The target is a CARD domain-containing protein from Archelosauria.

Target sequence: MALTCQRQTILNCMTEGRLNHILDVLRSQQMLSRMDYETITSYPTVTGRARALLDTCLCLGERAAQVVVTVLSVTKCSPLGQGSHYSDCPTHPQVTVPST

Starting minibinder sequence: GPERMTAAEFNAFLSRQLAELEAQGDRLLDQAGSIAGMSDEQRRRFRYLHAQHKFITKNRREMIRLVERLNAQ

Modelled complex:
């Protein structure tokens, strides 16, 4: 599943707007329980909410993973670098996320 | 009645279990107003309900496949 392999890259590119958009799509498709939604939105930081969202999507499976990838792609936040500077945007953890 | 559930009956059973877990979680959320408003007891109960719901959601397909295998014996 792409979310497992690219977790940190996705977290580094997650904004409040992208996170809210993903939540809206998952809710509109009835993929998200109220317990899931309330737990995800209970965290005070965007990073905390993003971590909870990704964990939930791993439980939900491939369809939910596709929603995350699709929203990130259409908002021009490409954690994978679609022909841009593929080495800058959190491709190496030491610069963006220390290994501790 | 049958000795074992069919895969379709088991899937319906899992749907009912998920719905019951959701109803209990919703009651806790309504009583507390939010997760932040939960007492320690309510939070422990909520975590249990949520963990059970996630377990079923994550493993549903494998459980159905197992039932199909057992019924093919």
């Amino acid at each position: 599943m792409a979310l497992t392999c690219q977790r940190q890259t996705i977290l580094n590119c997650m904004t409040e707007g992208r996170l809210n958009h993903i939540l809206d799509v998952l809710r509109s498709q009835q993929m998200l329980s109220r317990m899931d939604y309330e737990t995800i939105t209970s965290y005070p930081t965007v990073t905390g909410r993003a971590r909870a969202l990704l964990d939930t999507c791993l439980c939900l499976g491939e369809r939910a993973a596709q929603v995350v990838v699709t929203v990130l792609s259409v908002t021009k936040c490409s954690p994978l670098g679609q022909g841009s500077h593929y080495s800058d945007c959190p491709t190496h953890p030491q610069v963006t996320v220390p290994s501790t | 009645g049958p000795e074992r559930m069919t895969a379709a009956e088991f899937n319906a059973f899992l749907s009912r279990q998920l719905a019951e877990l959701e109803a209990q979680g919703d009651r806790l959320l309504d009583q507390a107003g939010s997760i932040a408003g939960m007492s320690d007891e309510q939070r422990r109960r909520f975590r249990y309900l949520h963990a059970q719901h996630k377990f079923i959601t994550k493993n549903r397909r494998e459980m159905i496949r197992l039932v199909e295998r057992l019924n093919a014996q």

Nothing here is measured in a lab: every structure and every outcome is a computed prediction.

## Trial 1: L29W

If you make L29W in this binder, predicted binding to the target goes down. Leu29, in the binder's first helix, rests against the target's Arg34 and Glu38, whose hydrocarbon stems can offer a leucine some nonpolar surface. With tryptophan there, the binder has no reliable placement, possibly because the rigid indole needs more room. The starting design remains the incumbent, the best design so far.

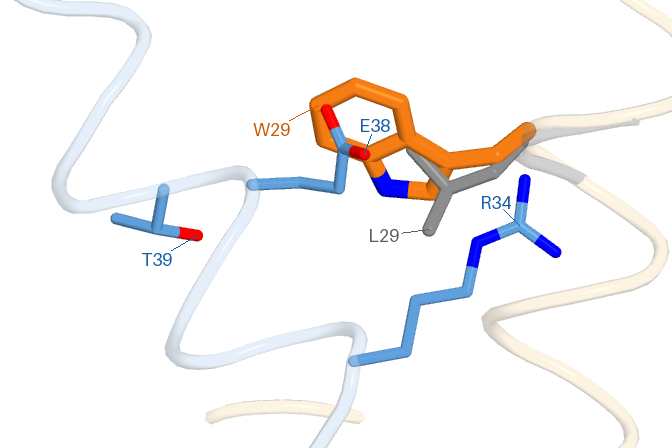
L29W laid onto the earlier design's pose near target Arg34, Glu38 and Thr39, with the old side chain gray, the new one orange and target residues blue. In every panel, a dashed line is a polar contact in that particular model; some don't hold up in repeat predictions, and the text doesn't count them.

## Trial 2: H53F

Here's the takeaway for H53F: modelled binding deteriorates. His53, in the binder's second helix, lies against the target's Met35. Aromatic rings often pair well with methionine, yet the phenylalanine variant cannot be positioned with confidence. Histidine's smaller size or its polarity may matter here, and His53 stays.

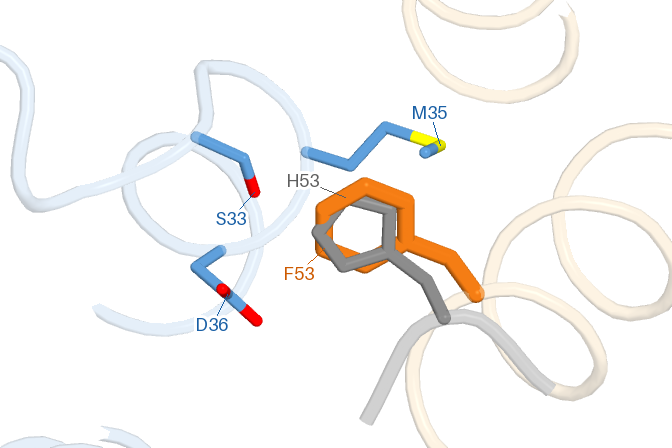
H53F beside target Ser33, Met35 and Asp36.

## Trial 3: Y48F/H50N

With Y48F/H50N, the predicted interface is likely worse than the incumbent's. Binder Tyr48 has no lasting contact with the target, whereas His50 both presses on target Met35 and Thr39 and hydrogen-bonds to Asp36. The variant's pose is uncertain. Asparagine can hydrogen-bond but is shorter and has no ring, making H50N the likelier cause, though the paired swaps cannot be separated. Neither is kept.

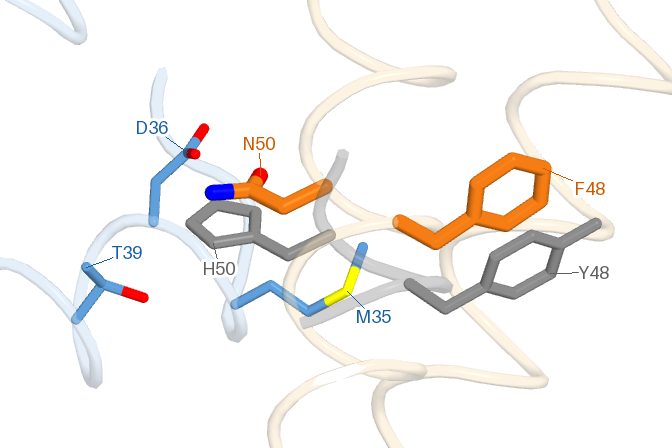
Y48F/H50N, with target Met35, Asp36 and Thr39.

## Trial 4: L29E/K58L

The computed binding verdict for L29E/K58L: worsened. One swap puts a negative charge where Leu29 meets the target's Arg34 and Glu38; the other replaces Lys58, which leans on target Cys59, with a nonpolar side chain. No dependable complex emerges. Glu29 could in principle pair with Arg34, but repulsion from Glu38 and lost packing may outweigh that. Either swap could be responsible, and both are dropped.

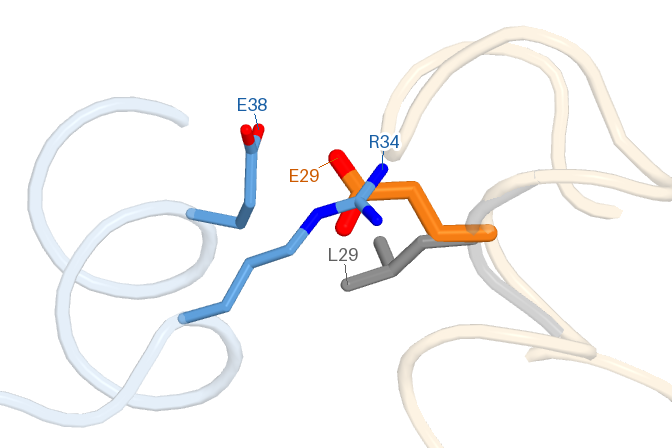
L29E laid onto the earlier design's pose near target Arg34 and Glu38.

## Trial 5: F46Y

The binder bearing F46Y is predicted to stick to the target less well than the incumbent. Phe46, in the second helix, makes a nonpolar contact with target Met35. Tyrosine adds only a hydroxyl, yet the binder's position becomes unclear. Perhaps that group has no room or no hydrogen-bond partner. Phe46 stays.

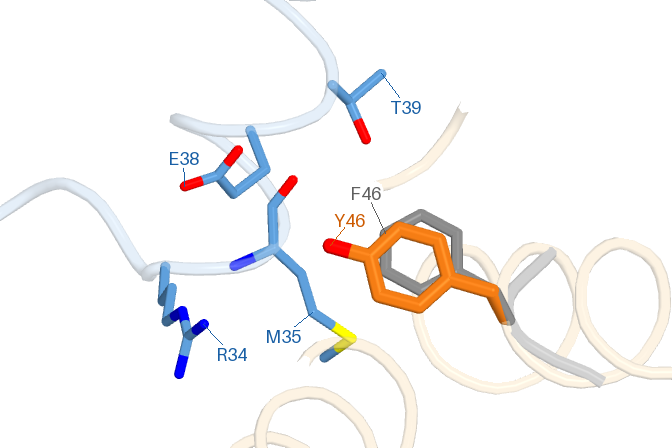
F46Y laid onto the earlier design's pose near target Arg34, Met35, Glu38 and Thr39.

## Trial 6: K54R/E68R

In the K54R/E68R variant, predicted recognition of the target is greatly improved over the incumbent. Binder Lys54 simply rests on target Cys59, while Arg54 hydrogen-bonds to the backbone of target Asp55. Arginine reaches farther and offers more hydrogen-bond donors, which plausibly suits this acidic neighborhood. Position 68, farther along the second helix, has no stable target contact with either residue. The contacts point to K54R, but E68R could contribute through charge. Both enter the new incumbent.

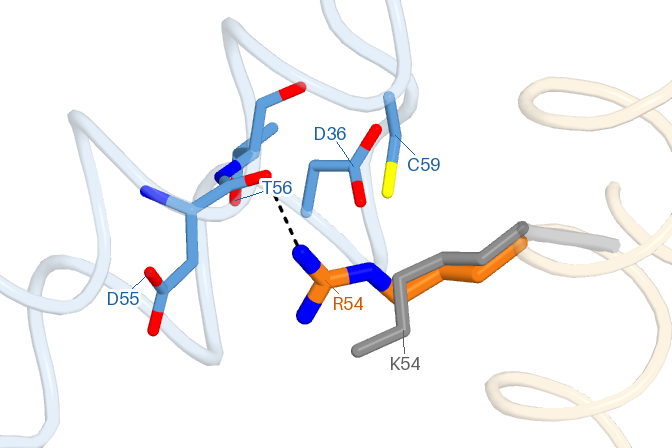
K54R, with target Asp36, Asp55, Thr56 and Cys59.

## Trial 7: D30Y

If you make D30Y, expected binding falls sharply. Asp30, in the binder's first helix, forms a salt bridge with the target's Arg34. Tyrosine is bulkier and cannot supply the negative charge, and the variant has no trustworthy pose. The charge pair seems to be an important anchor, and Asp30 is retained.

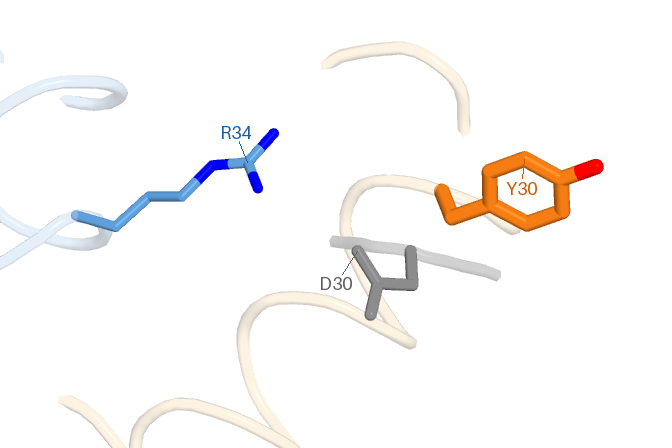
D30Y next to target Arg34.

## Trial 8: R54E

The takeaway for R54E is that predicted binding deteriorates severely. Glutamate cannot donate the hydrogen bond that binder Arg54 gives to the backbone of target Asp55, and it brings negative charge close to that residue and target Asp36. The complex is no longer well defined. Repulsion would fit this position's history, since lysine and arginine both support a docked binder. Arg54 stays.

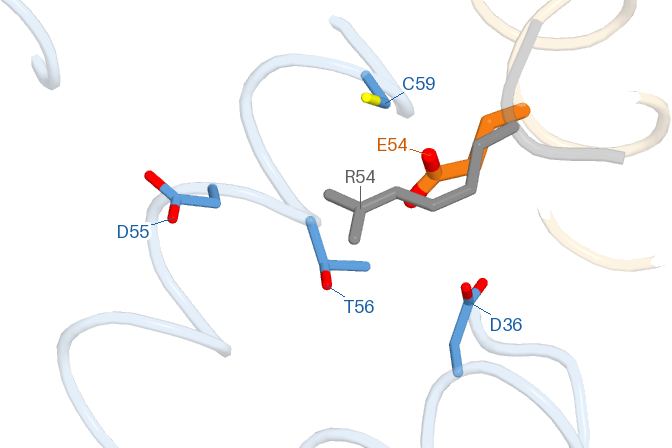
R54E among target Asp36, Asp55, Thr56 and Cys59.

## Trial 9: A51G/K58A

For A51G/K58A, the modelled interface is likely about equal to the incumbent's. Binder position 51 makes no consistent target contact as alanine or glycine. At position 58, alanine still touches target Cys59, as lysine does, so the long chain and its charge appear dispensable. That hints that L29E is the trouble in trial 4, although leucine at 58 remains untested alone. The incumbent is unchanged.

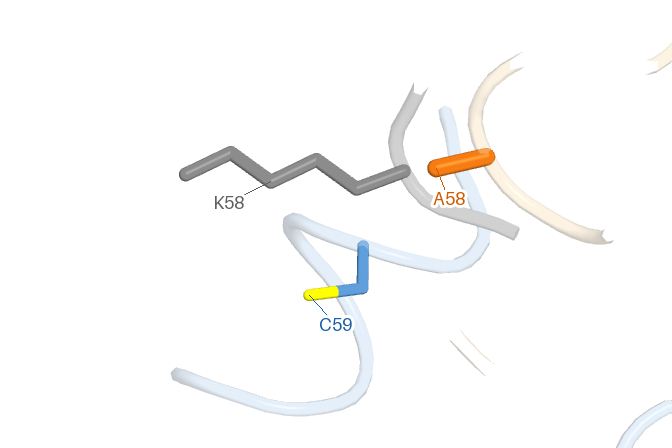
K58A beside target Cys59.

## Trial 10: E41K

The predicted binding verdict for E41K: improved. Neither Glu41 nor Lys41, early in the binder's second helix, holds a contact with the target, so contacts do not explain the gain. One possibility is that a more positive binder better complements the target's acidic Asp36, Glu38 and Asp55 from a distance. E41K joins K54R/E68R in the incumbent.

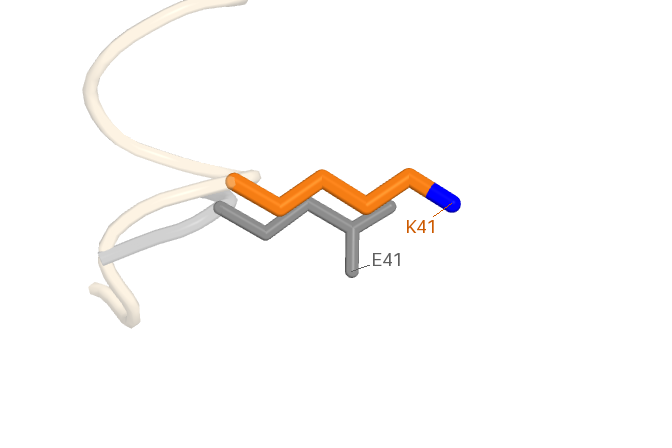
E41K, with no target residue close enough to be drawn.

## Trial 11: R61A

The binder bearing R61A is expected to hold the target less well than the incumbent. Position 61, in the second helix, has no regular target contact before or after. Elsewhere, however, a hydrogen bond that the incumbent's Arg54 makes to target Thr56 disappears. In this design Arg61 may help indirectly, by influencing how the helix sits. It is kept.

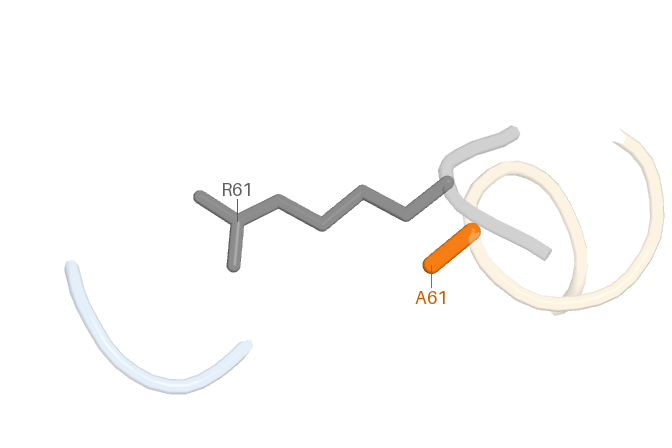
R61A, with no target residue near enough to show.

## Trial 12: L14A

In the L14A variant, computed recognition of the target is better than in the incumbent. Position 14, in the binder's first helix, has no persistent target contact as either residue, but the second helix's contacts shift. Arg61 gains a hydrogen bond to the backbone of target Leu60, and Lys58 leaves target Cys59. Trimming the leucine may let the helices settle differently against each other. L14A is carried forward.

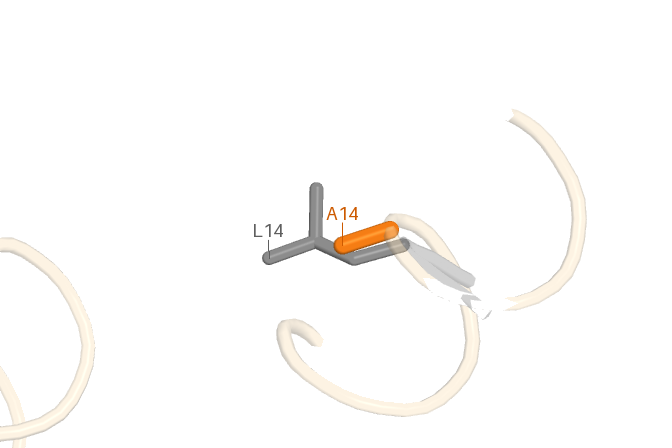
L14A, with no target residue within drawing range.

## Trial 13: N59Q/R61A

If you make N59Q/R61A, predicted binding stays roughly put. Binder position 59 has no sustained target contact with either amide side chain. Arg61 now hydrogen-bonds to the backbone of target Cys59 and Leu60, whereas Ala61 only grazes those residues and Gly61. Those bonds are lost at no apparent cost, in contrast to the penalty for R61A in trial 11. The new background or the partner swap could account for the difference. The incumbent stands.

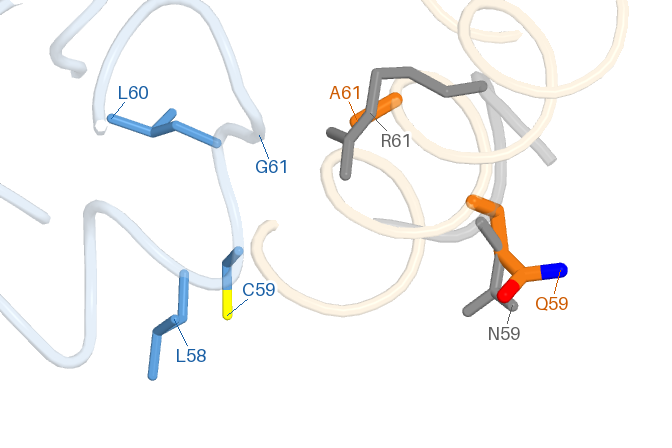
N59Q/R61A, with target Leu58, Cys59, Leu60 and Gly61.

## Trial 14: Q42R/R65E

Here's the takeaway for Q42R/R65E: modelled binding deteriorates drastically. Gln42 and Arg65 sit toward opposite ends of the binder's second helix, and neither keeps in touch with the target. Even so, the variant cannot be docked with any certainty. No direct contact accounts for this; a change in charge distribution or in the binder's own structure might. Both swaps are discarded.

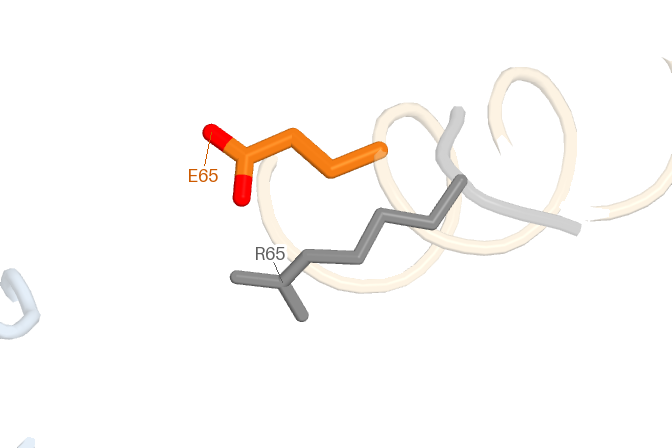
R65E laid onto the earlier design's pose, with no target residue close enough to be drawn.

## Trial 15: R61A/R65E

With R61A/R65E, the predicted interface is likely on a par with the incumbent's. Ala61 gives up the arginine's hydrogen bonds to the backbone of target Cys59 and Leu60, and position 65 remains out of contact. Meanwhile binder Arg54 gains a hydrogen bond to the backbone of target Asp55 and Lys58 returns to target Cys59, which may compensate. Since R65E is tolerated here, suspicion for trial 14 shifts to Q42R or to that particular pairing. Neither swap is adopted.

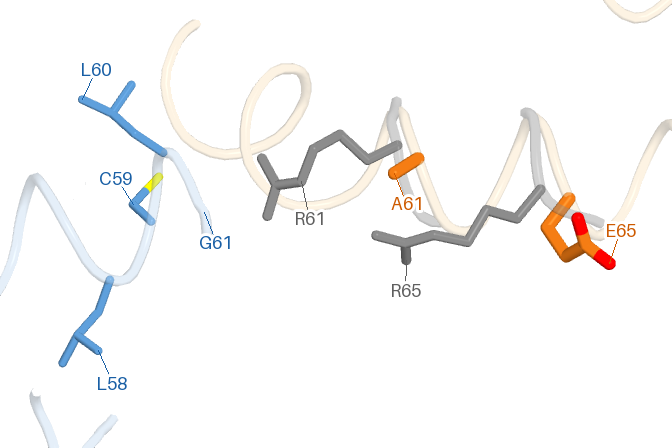
R61A/R65E, with target Leu58, Cys59, Leu60 and Gly61.

## Trial 16: L21M/H53Y

The computed binding verdict for L21M/H53Y: worsened. Position 21, in the binder's first helix, only brushes target Met35 as leucine or methionine. Tyr53 keeps the histidine's contact with Met35 and also reaches target Ser33. Binder Leu49 now meets Met35 and Arg54 bonds to the backbone of target Asp55, but binder Asp26 loses its contact with target Arg34.

Added contacts need not make a better design. As with H53F, a larger ring may disturb the fit, though L21M could share the blame. The incumbent keeps Leu21 and His53.

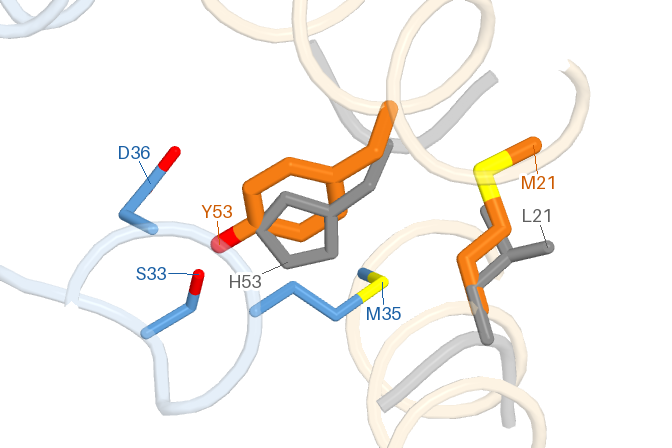
L21M/H53Y, with target Ser33, Met35 and Asp36.

## Trial 17: L21V/F46M

The binder bearing L21V/F46M is predicted to stick far less well than the incumbent. Both positions lie near target Met35, Leu21 skimming it and Phe46 packing against it, and the variant finds no convincing pose. Methionine lacks phenylalanine's flat, rigid face, and together with F46Y this suggests a shape-sensitive site. Valine is also smaller and less favorable in helices than leucine, so either swap may be at fault. Neither is retained.

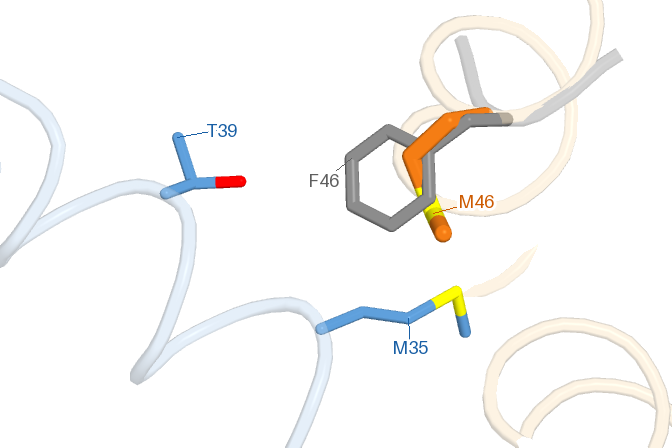
F46M laid onto the earlier design's pose near target Met35 and Thr39.

## Trial 18: N59Q

In the N59Q variant, predicted recognition of the target is about equal to the incumbent's. Binder position 59 again forms no lasting target contact. Nearby, Lys58 regains target Cys59, and Arg61 trades its backbone hydrogen bond with target Leu60 for one with Leu58. This end of the interface seems to allow several similar arrangements. N59Q's lack of effect also suggests that it is not masking a cost of R61A in trial 13. The swap is not kept.

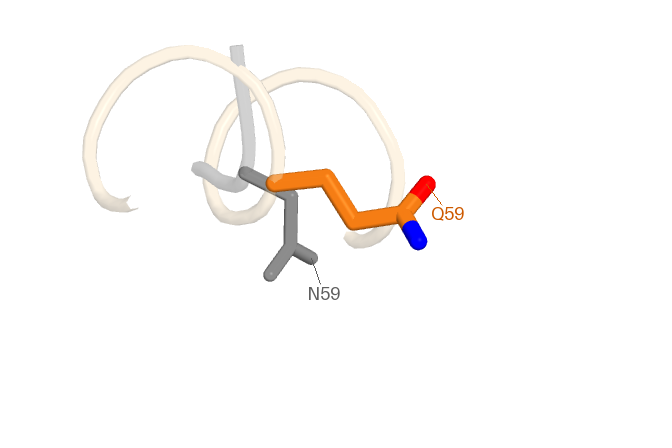
N59Q, with no target residue close enough to appear.

## What the target wants

The best design overall is the incumbent from trial 12, carrying L14A/E41K/K54R/E68R. Its modelled interface is confident, and it is predicted to bind far better than the starting design.

Final sequence: GPERMTAAEFNAFASRQLAELEAQGDRLLDQAGSIAGMSDKQRRRFRYLHAQHRFITKNRREMIRLVRRLNAQ

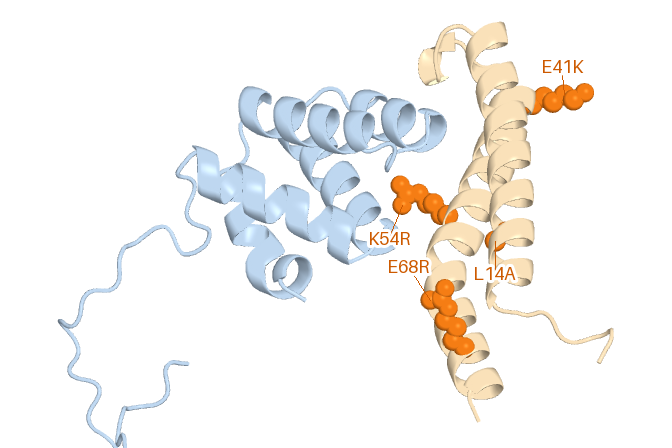
The whole final complex, with the target pale blue, the binder pale orange and side chains that differ from the start as orange spheres.

The predictions favor a close fit around the target's Met35, provided by binder Phe46, His50 and His53, with His50 also touching target Thr39 and hydrogen-bonding to Asp36. Every variant that alters one of these rings fares worse. Beside them, the predictions favor an acidic Asp30 paired with target Arg34, and a medium-sized nonpolar Leu29 against Arg34 and Glu38.

Position 54 appears to need a long, positive hydrogen-bond donor. In the final model, Arg54 forms a salt bridge with target Asp36, hydrogen-bonds to Thr56 and lies against Thr56 and Cys59. The binder's Glu22, Asp26, Ile35 and Thr57 add packing, on target Ser33, Arg34, Glu38 with Thr39, and Leu60 respectively, though none is swapped in these trials. Lys58 and the backbone hydrogen bonds of Arg61 look more negotiable, the latter once Ala14 is present. Away from the interface, Ala14 and Lys41 are each favored, while Arg68's own contribution is unknown.

The predictions argue most strongly against negative charge at binder position 54, replacing the salt-bridging Asp30 with tyrosine, and the pairs Q42R/R65E and L21V/F46M. They also disfavor a bulky residue at position 29, a hydroxyl on the ring at 46 and a larger ring at 53.